Shaping a nanobody against an XRE family regulator

The target is an XRE family transcriptional regulator from Bifidobacterium adolescentis, or possibly one domain of it. The site spans helices, a short strand and loops near both ends of the chain.

Target sequence: MTYGNINDMASARIRAVMAAQNIPVAKVAEVWHQSVDMASRRINGTVELKLSEIDAFASNTGYKPIDFLADRFEIKMPALADVA

Starting nanobody: QVQLQESGGGLVQAGGSLRLSCAASGSISDISITGWYRQAPGKEREFVAGILEGVDTSYADSVKGRFTISRDNAKNTVYLQMNSLKPEDTAVYYCAVFEFEMSPDNPGDITLKNYWGQGTQVTVSS

Computed backbone of the complex, before any changes:
Amino acid sequence: MTYGNINDMASARIRAVMAAQNIPVAKVAEVWHQSVDMASRRINGTVELKLSEIDAFASNTGYKPIDFLADRFEIKMPALADVA
Amino acid sequence: QVQLQESGGGLVQAGGSLRLSCAASGSISDISITGWYRQAPGKEREFVAGILEGVDTSYADSVKGRFTISRDNAKNTVYLQMNSLKPEDTAVYYCAVFEFEMSPDNPGDITLKNYWGQGTQVTVSS
């Protein structure tokens, strides 16, 4: 399988990092200086991402901005506590 | 609501192979991460392999080149092919799904949901 386009790929990878690092939409909205609604539309892929948004998102996650656009992406999943 | 069932575990000699399956009893969204974790006695649960929306794959360094994760969307099932098994791979292996759910009433409200299987034992004898 492949992603439909580069924006779908980048948004999917952003969502993966949000899930892995437990980053809520409100925090992403803060980082992007956007409303929650604006951020959500970019996160879910209905509005295209700007390179500046990818750069800002990456800066506190341990990923480089290019990782969101590269041919391969490694999901860094944290160790999790006991299963609830 | 998703329920996960692991299968394919067992006892195998070092150097052997096993294929684990994780079948979901409900729909898994295409915007999800499915992964395998393992927990050996006396250790914390650790990441083994993950697959993002059936495309991007990631592996722990300790399993790279030996393990392969894949997804069969038609069967709603994720597999972990484990080759060249070593005694240190002995653990309970857990399937996990991390899913983004969008509220139909509030499309801007994305919720993260975690689902875990009950685990399947893999024992690798020397």

All structures and outcomes here come from computation, and none has been checked by experiment. Numbering is sequential along each chain, without an antibody scheme. Each step makes substitutions in the parent, the best binder so far.

What does F98Y+F100Y do in CDR3, where Phe98 lies against target Met77 and Leu80, and Phe100 against target Arg15, Met18 and Ala19? The prediction is essentially unchanged, so the parent stays. Binder Tyr100 adds hydrogen bonds to the target backbone at Arg15 and Ala19, while Tyr98 loses target Leu80, and these effects may cancel.

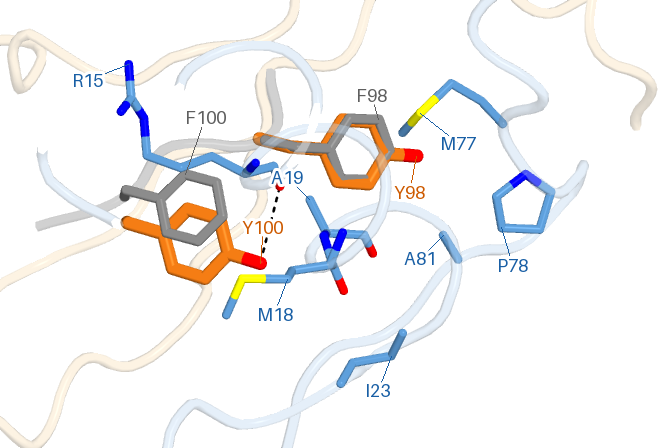
F98Y+F100Y, with old side chains gray, new ones orange, and target residues including Arg15, Ala19 and Met77 blue. Only one of the repeated predictions is pictured each time, with dashes for its possible hydrogen bonds; the text counts only contacts that most of the models share.

How does I31P+I33L+D56L+L112Y fare? Binder Asp56 bonds with target Tyr3 and Arg13, while Ile31, Ile33 and Leu112 together cover target Arg15, Ala16, Ala19 and Met77. The step brings a predicted loss, with no reliable pose. One possible cause is that leucine can supply neither the aspartate's hydrogen bond nor its salt bridge.

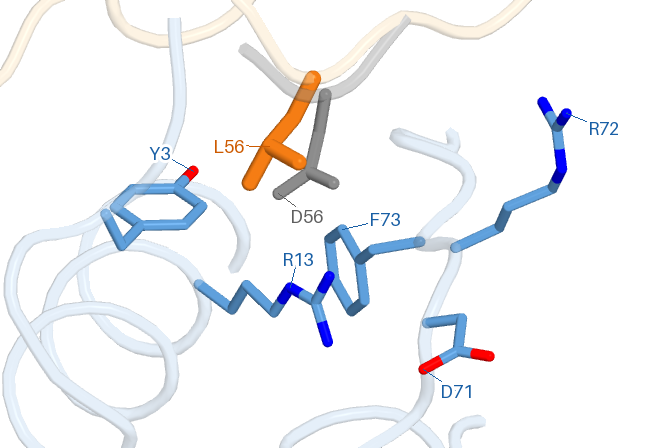
D56L laid onto the parent's pose, near target Tyr3, Arg13 and Phe73.

What about L52W+D56Y+T57I+S58H in CDR2? Near binder Asp56, Leu52 nestles among target Ala12, Arg13, Ala16 and Ile75, Thr57 grazes target Phe73, and Ser58 hydrogen-bonds to the target's Ile75 backbone. A loss is predicted, and the binder cannot be placed with confidence. The larger rings may crowd this patch.

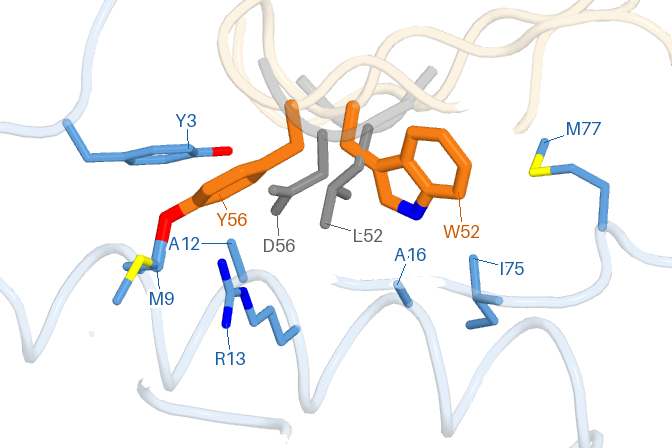
L52W+D56Y with target Tyr3, Ala12, Arg13 and Ile75.

Does D56S+F98L+M102R+L112I help, given that the old residues meet target Arg13, Met77, Asn44 and Ala19, respectively? It gives a predicted loss and an uncertain pose. Serine's inability to keep the salt bridge could be responsible, though no substitution is isolated.

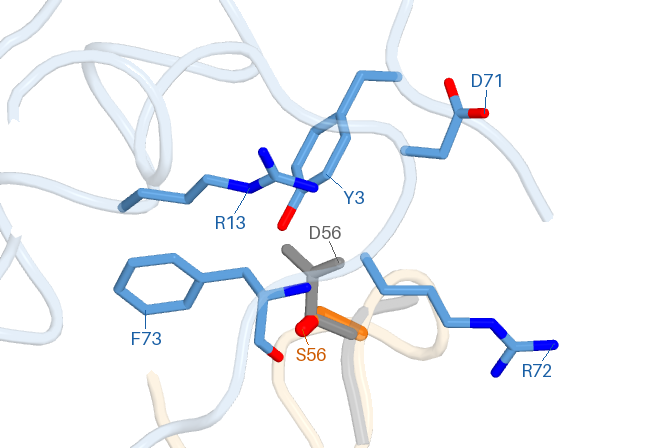
D56S overlaid on the parent's pose, beside target Tyr3 and Arg13.

What follows from I31V+L52A, which shortens the side chains on target Arg15 and the patch around target Ala12 and Ala16? The answer is a predicted loss, without a dependable pose. Alanine probably leaves empty much of the space that leucine fills.

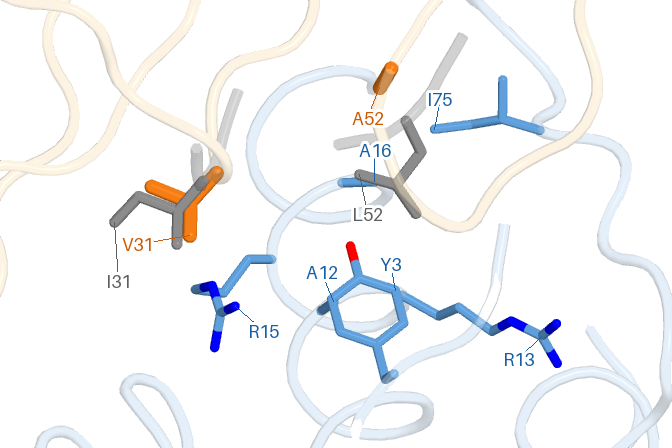
I31V+L52A with target Ala12, Arg15, Ala16 and Ile75.

What happens with G50Q+F100P? Binder Gly50 has no lasting contact, whereas Phe100 rests on the target helix carrying Met18. The model predicts a loss and settles on no pose. Proline removes a broad ring and restricts the backbone, either of which might disturb CDR3.

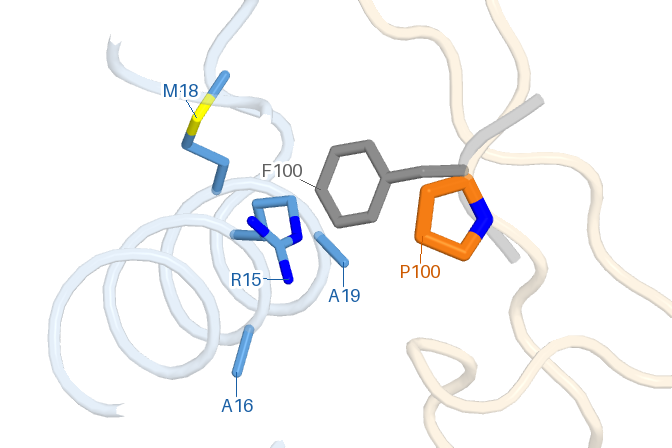
F100P laid onto the parent's pose, facing target Arg15, Met18 and Ala19.

How does L52Y+F98L affect the contacts of binder Leu52 around target Ala16 and of Phe98 with target Met77 and Leu80? The result is a predicted loss, with the new contacts unresolved. Tyrosine may be too bulky for the first patch, or leucine too small for the second.

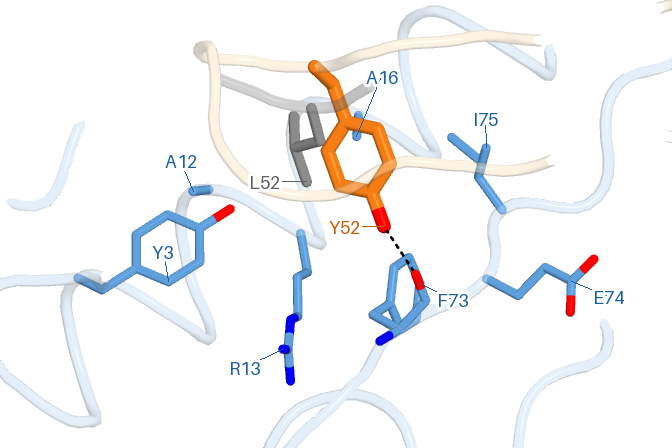
L52Y among target Ala12, Arg13, Ala16 and Ile75.

What does D56S+F98R do, replacing the partner of target Arg13 and the ring on target Met77 and Leu80? It produces a predicted loss and no trustworthy placement. Removing a paired charge while bringing a new one to a nonpolar patch is plausibly costly.

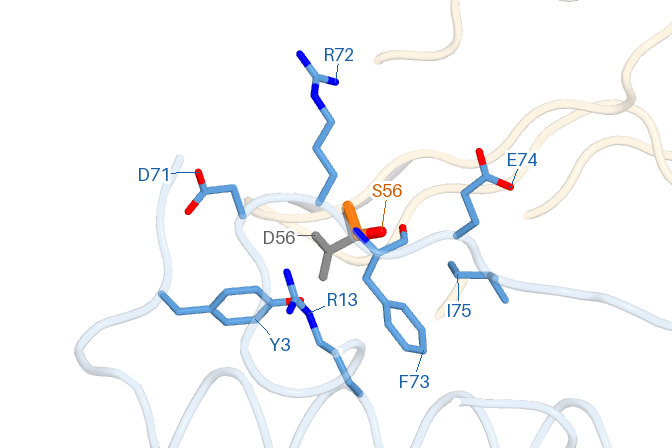
D56S superimposed on the parent's pose, with target Tyr3, Arg13 and Phe73.

What about I33M+G54I+D56E+M102Y? In order, the old residues contact target Ala16 and Met77, brush Met1, bond with Tyr3 and Arg13, and touch Asn44. The prediction holds about level, and the parent is retained. Binder Met33 moves to target Ile75, while the new isoleucine and tyrosine make little contact. Binder Glu56 keeps both the hydrogen bond and the salt bridge, suggesting that the carboxylate matters more than its exact reach.

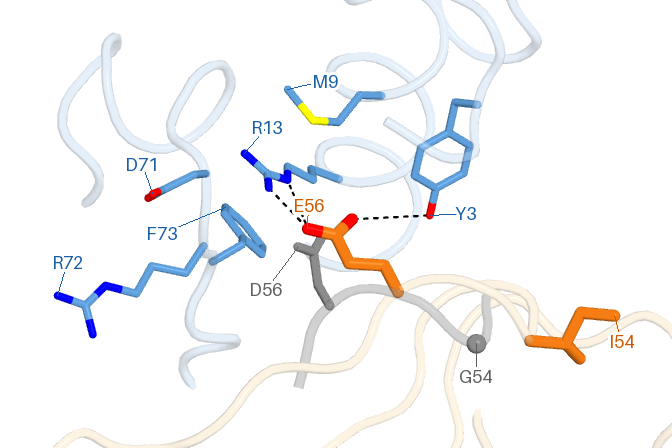
G54I+D56E with target Tyr3, Met9 and Arg13.

How does I51F+L52P fare, when binder Ile51 has no regular contact and Leu52 sits against the target's Ala12 to Ala16 stretch? This is a predicted loss, with the pose in doubt. Proline lacks leucine's reach, and either substitution could distort CDR2.

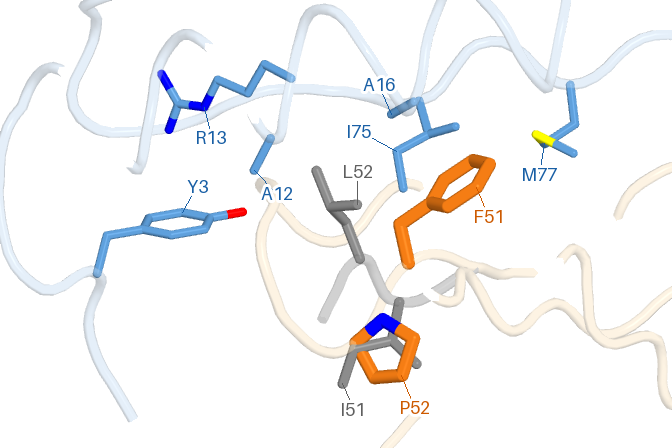
I51F+L52P laid onto the parent's pose, near target Ala12, Ala16 and Ile75.

What comes of I31V+G50R+E53D+T57I? Binder Ile31 touches target Arg15 and Glu53 forms a salt bridge with it, while the other two positions make little or no contact. A predicted loss follows, with no clear pose. The shorter side chains may miss the target arginine, or binder Arg50 may not fit.

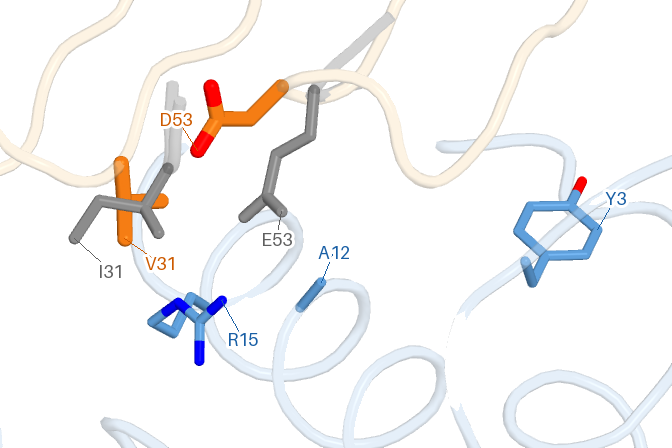
I31V+E53D with target Tyr3, Ala12 and Arg15.

What does I31Q+E101D+G108N+N114T change? Of these binder residues only Ile31 has a firm contact, with target Arg15, though Gly108 skims target Val25, Val36 and Ser40. The step yields a predicted gain and becomes the parent. Binder Gln31 stays against target Arg15 and adds a hydrogen bond to the target's Asn44 backbone. Its amide is a plausible source of the gain, but all four substitutions are tested and carried forward together.

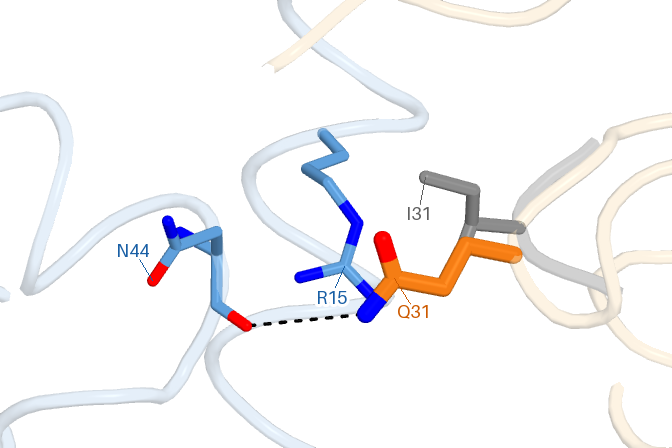
I31Q with target Arg15 and Asn44.

How does this parent take L52Y+D56E+S58L+P107Y? The three CDR2 residues engage target Tyr3, the Arg13 helix and Ile75, and binder Pro107 grazes target Val36. The predicted loss is large, and no pose is convincing. Since glutamate was tolerated earlier, likelier causes are crowding by binder Tyr52 or removal of its Ser58 hydroxyl.

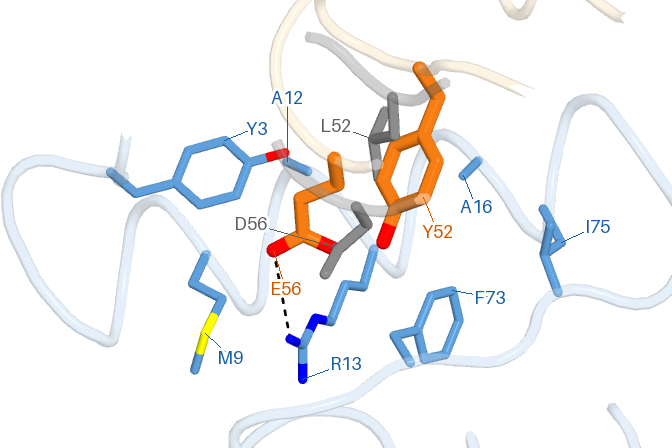
L52Y+D56E with target Tyr3, Arg13 and Ala16.

And D56W+T57Y, where the aspartate bonds with target Tyr3 and Arg13 and the threonine lightly meets target Phe73 and Glu74? A large loss is predicted, with placement uncertain. Tryptophan cannot form the salt bridge, and adjacent large rings may be hard to accommodate.

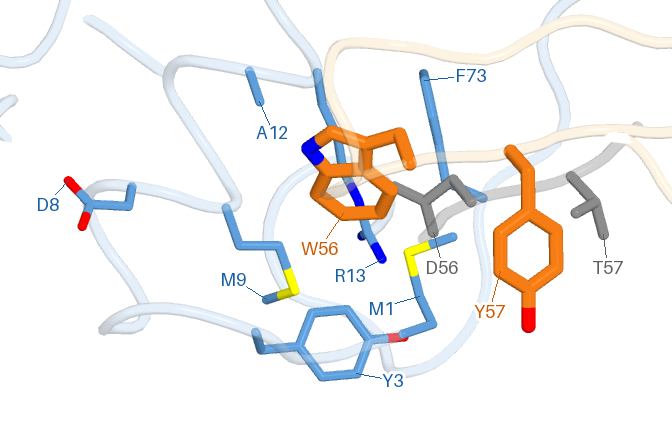
D56W+T57Y with target Tyr3, Arg13 and Phe73.

What results from V55Y+I110Y? Binder Val55 lies along target Met1, Thr2 and Tyr3, and Ile110 touches target Val25. A large predicted gain makes this the parent. Binder Tyr55 keeps target Thr2 and Tyr3, while Tyr110 now covers target Ala19 and Pro24. Binder Pro107 and Leu112 also pick up target Val36 and Pro78, respectively. Broad rings with polar tips may suit these edges of the site, though neither tyrosine can be credited alone.

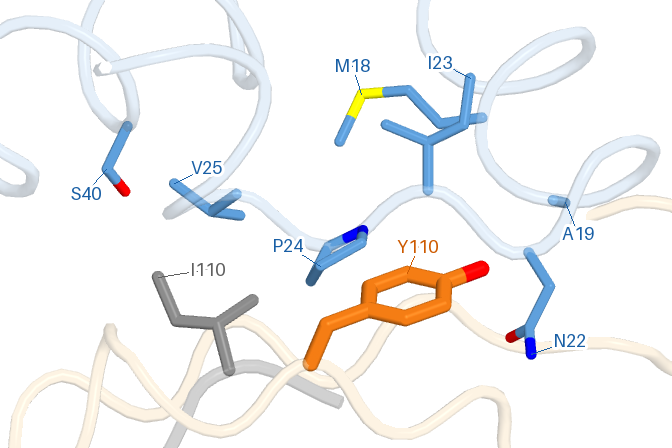
I110Y with target Ala19, Pro24 and Val25.

What does I33L+Y55W do, with binder Ile33 on target Ala16, Met77 and Pro78, and Tyr55 on target Thr2 and Tyr3? It leads to a predicted loss. Binder Leu33 gives up target Ala16, the tryptophan finds no stable contact, and binder Gln31 loses its hydrogen bond. Shape appears to matter even between chemically similar side chains.

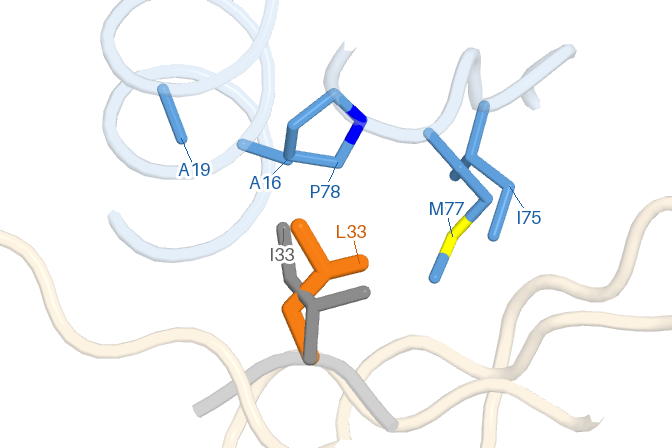
I33L with target Ala16, Met77 and Pro78.

How about Q31K+T34M+E53W+F98D? Binder Gln31 and Glu53 bond with target Asn44 and Arg15, respectively, Thr34 brushes target Met77, and Phe98 covers target Met77, Pro78 and Leu80. The outcome is a large predicted loss. Lysine keeps the packing but not the hydrogen bond, the salt bridge disappears, and binder Asp98 meets target Ala19 instead of the loop. Lost polar bonds and lost nonpolar cover probably both contribute.

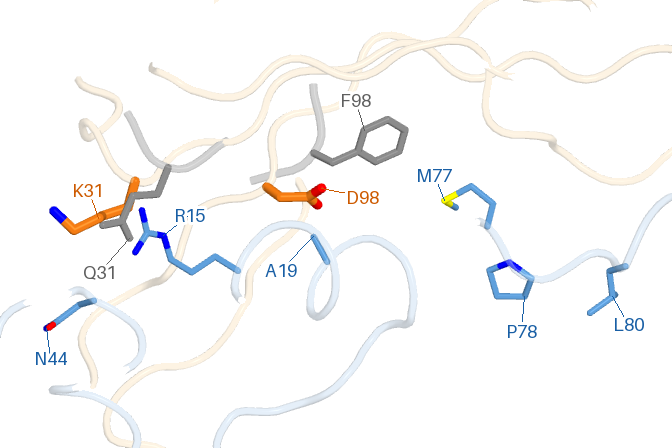
Q31K+F98D with target Arg15, Ala19, Asn44 and Met77.

What happens with S58D+F100Y, when binder Ser58 bonds to the target's Ile75 backbone and Phe100 touches target Met18? The model gives a large predicted loss, and the pose shifts. Binder Asp58 and Tyr100 hydrogen-bond to the target backbone at Lys76 and Ile23, respectively, but the aspartate sits close to target Glu74. Repulsion between these acids is the likelier cause, since F100Y was part of a neutral step, albeit in another parent.

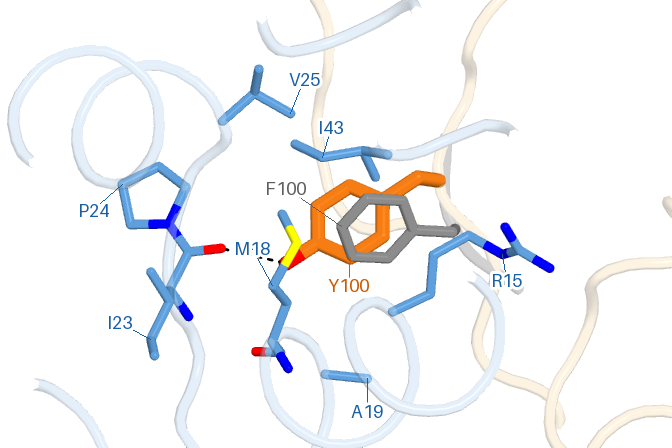
F100Y with target Met18, Ile23 and Val25.

The best design overall carries I31Q+V55Y+E101D+G108N+I110Y+N114T. It represents a large predicted gain over the start, with moderate confidence in the modelled interface.

Final sequence: QVQLQESGGGLVQAGGSLRLSCAASGSISDQSITGWYRQAPGKEREFVAGILEGYDTSYADSVKGRFTISRDNAKNTVYLQMNSLKPEDTAVYYCAVFEFDMSPDNPNDYTLKTYWGQGTQVTVSS

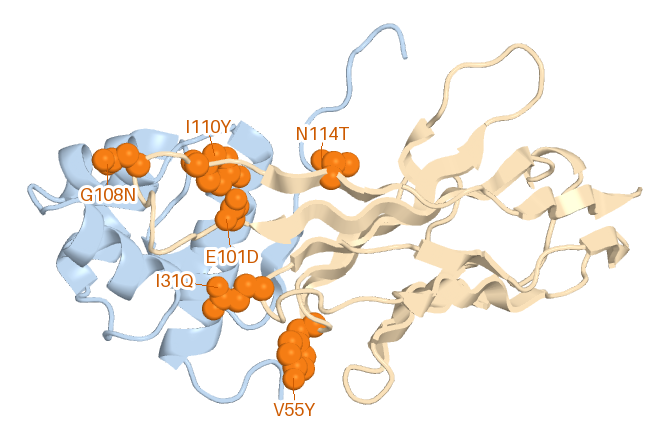
The whole final complex, with the target pale blue, the binder pale orange, and side chains that differ from the start as orange spheres.

The predictions favor a binder whose CDR2 fits closely against the target's Arg13 helix and Ile75. That means leucine at binder position 52, an acid at 56 for target Tyr3 and Arg13, glutamate at 53 for target Arg15, and a small hydrogen-bond donor at 58. They also favor binder Ile33 and an aromatic ring at 98 on the target's nonpolar Met77 loop, with another ring at 100 on target Met18.

Around this core, predicted gains accompany glutamine at binder position 31, reaching the target's Asn44 backbone, and the pair of tyrosines at 55 and 110. Because substitutions always come in groups, these preferences are inferences. The predictions argue against enlarging or shrinking binder Leu52, removing the charge at 56, putting proline in the contacting loops, placing a charge at 98, or setting an acid beside target Glu74.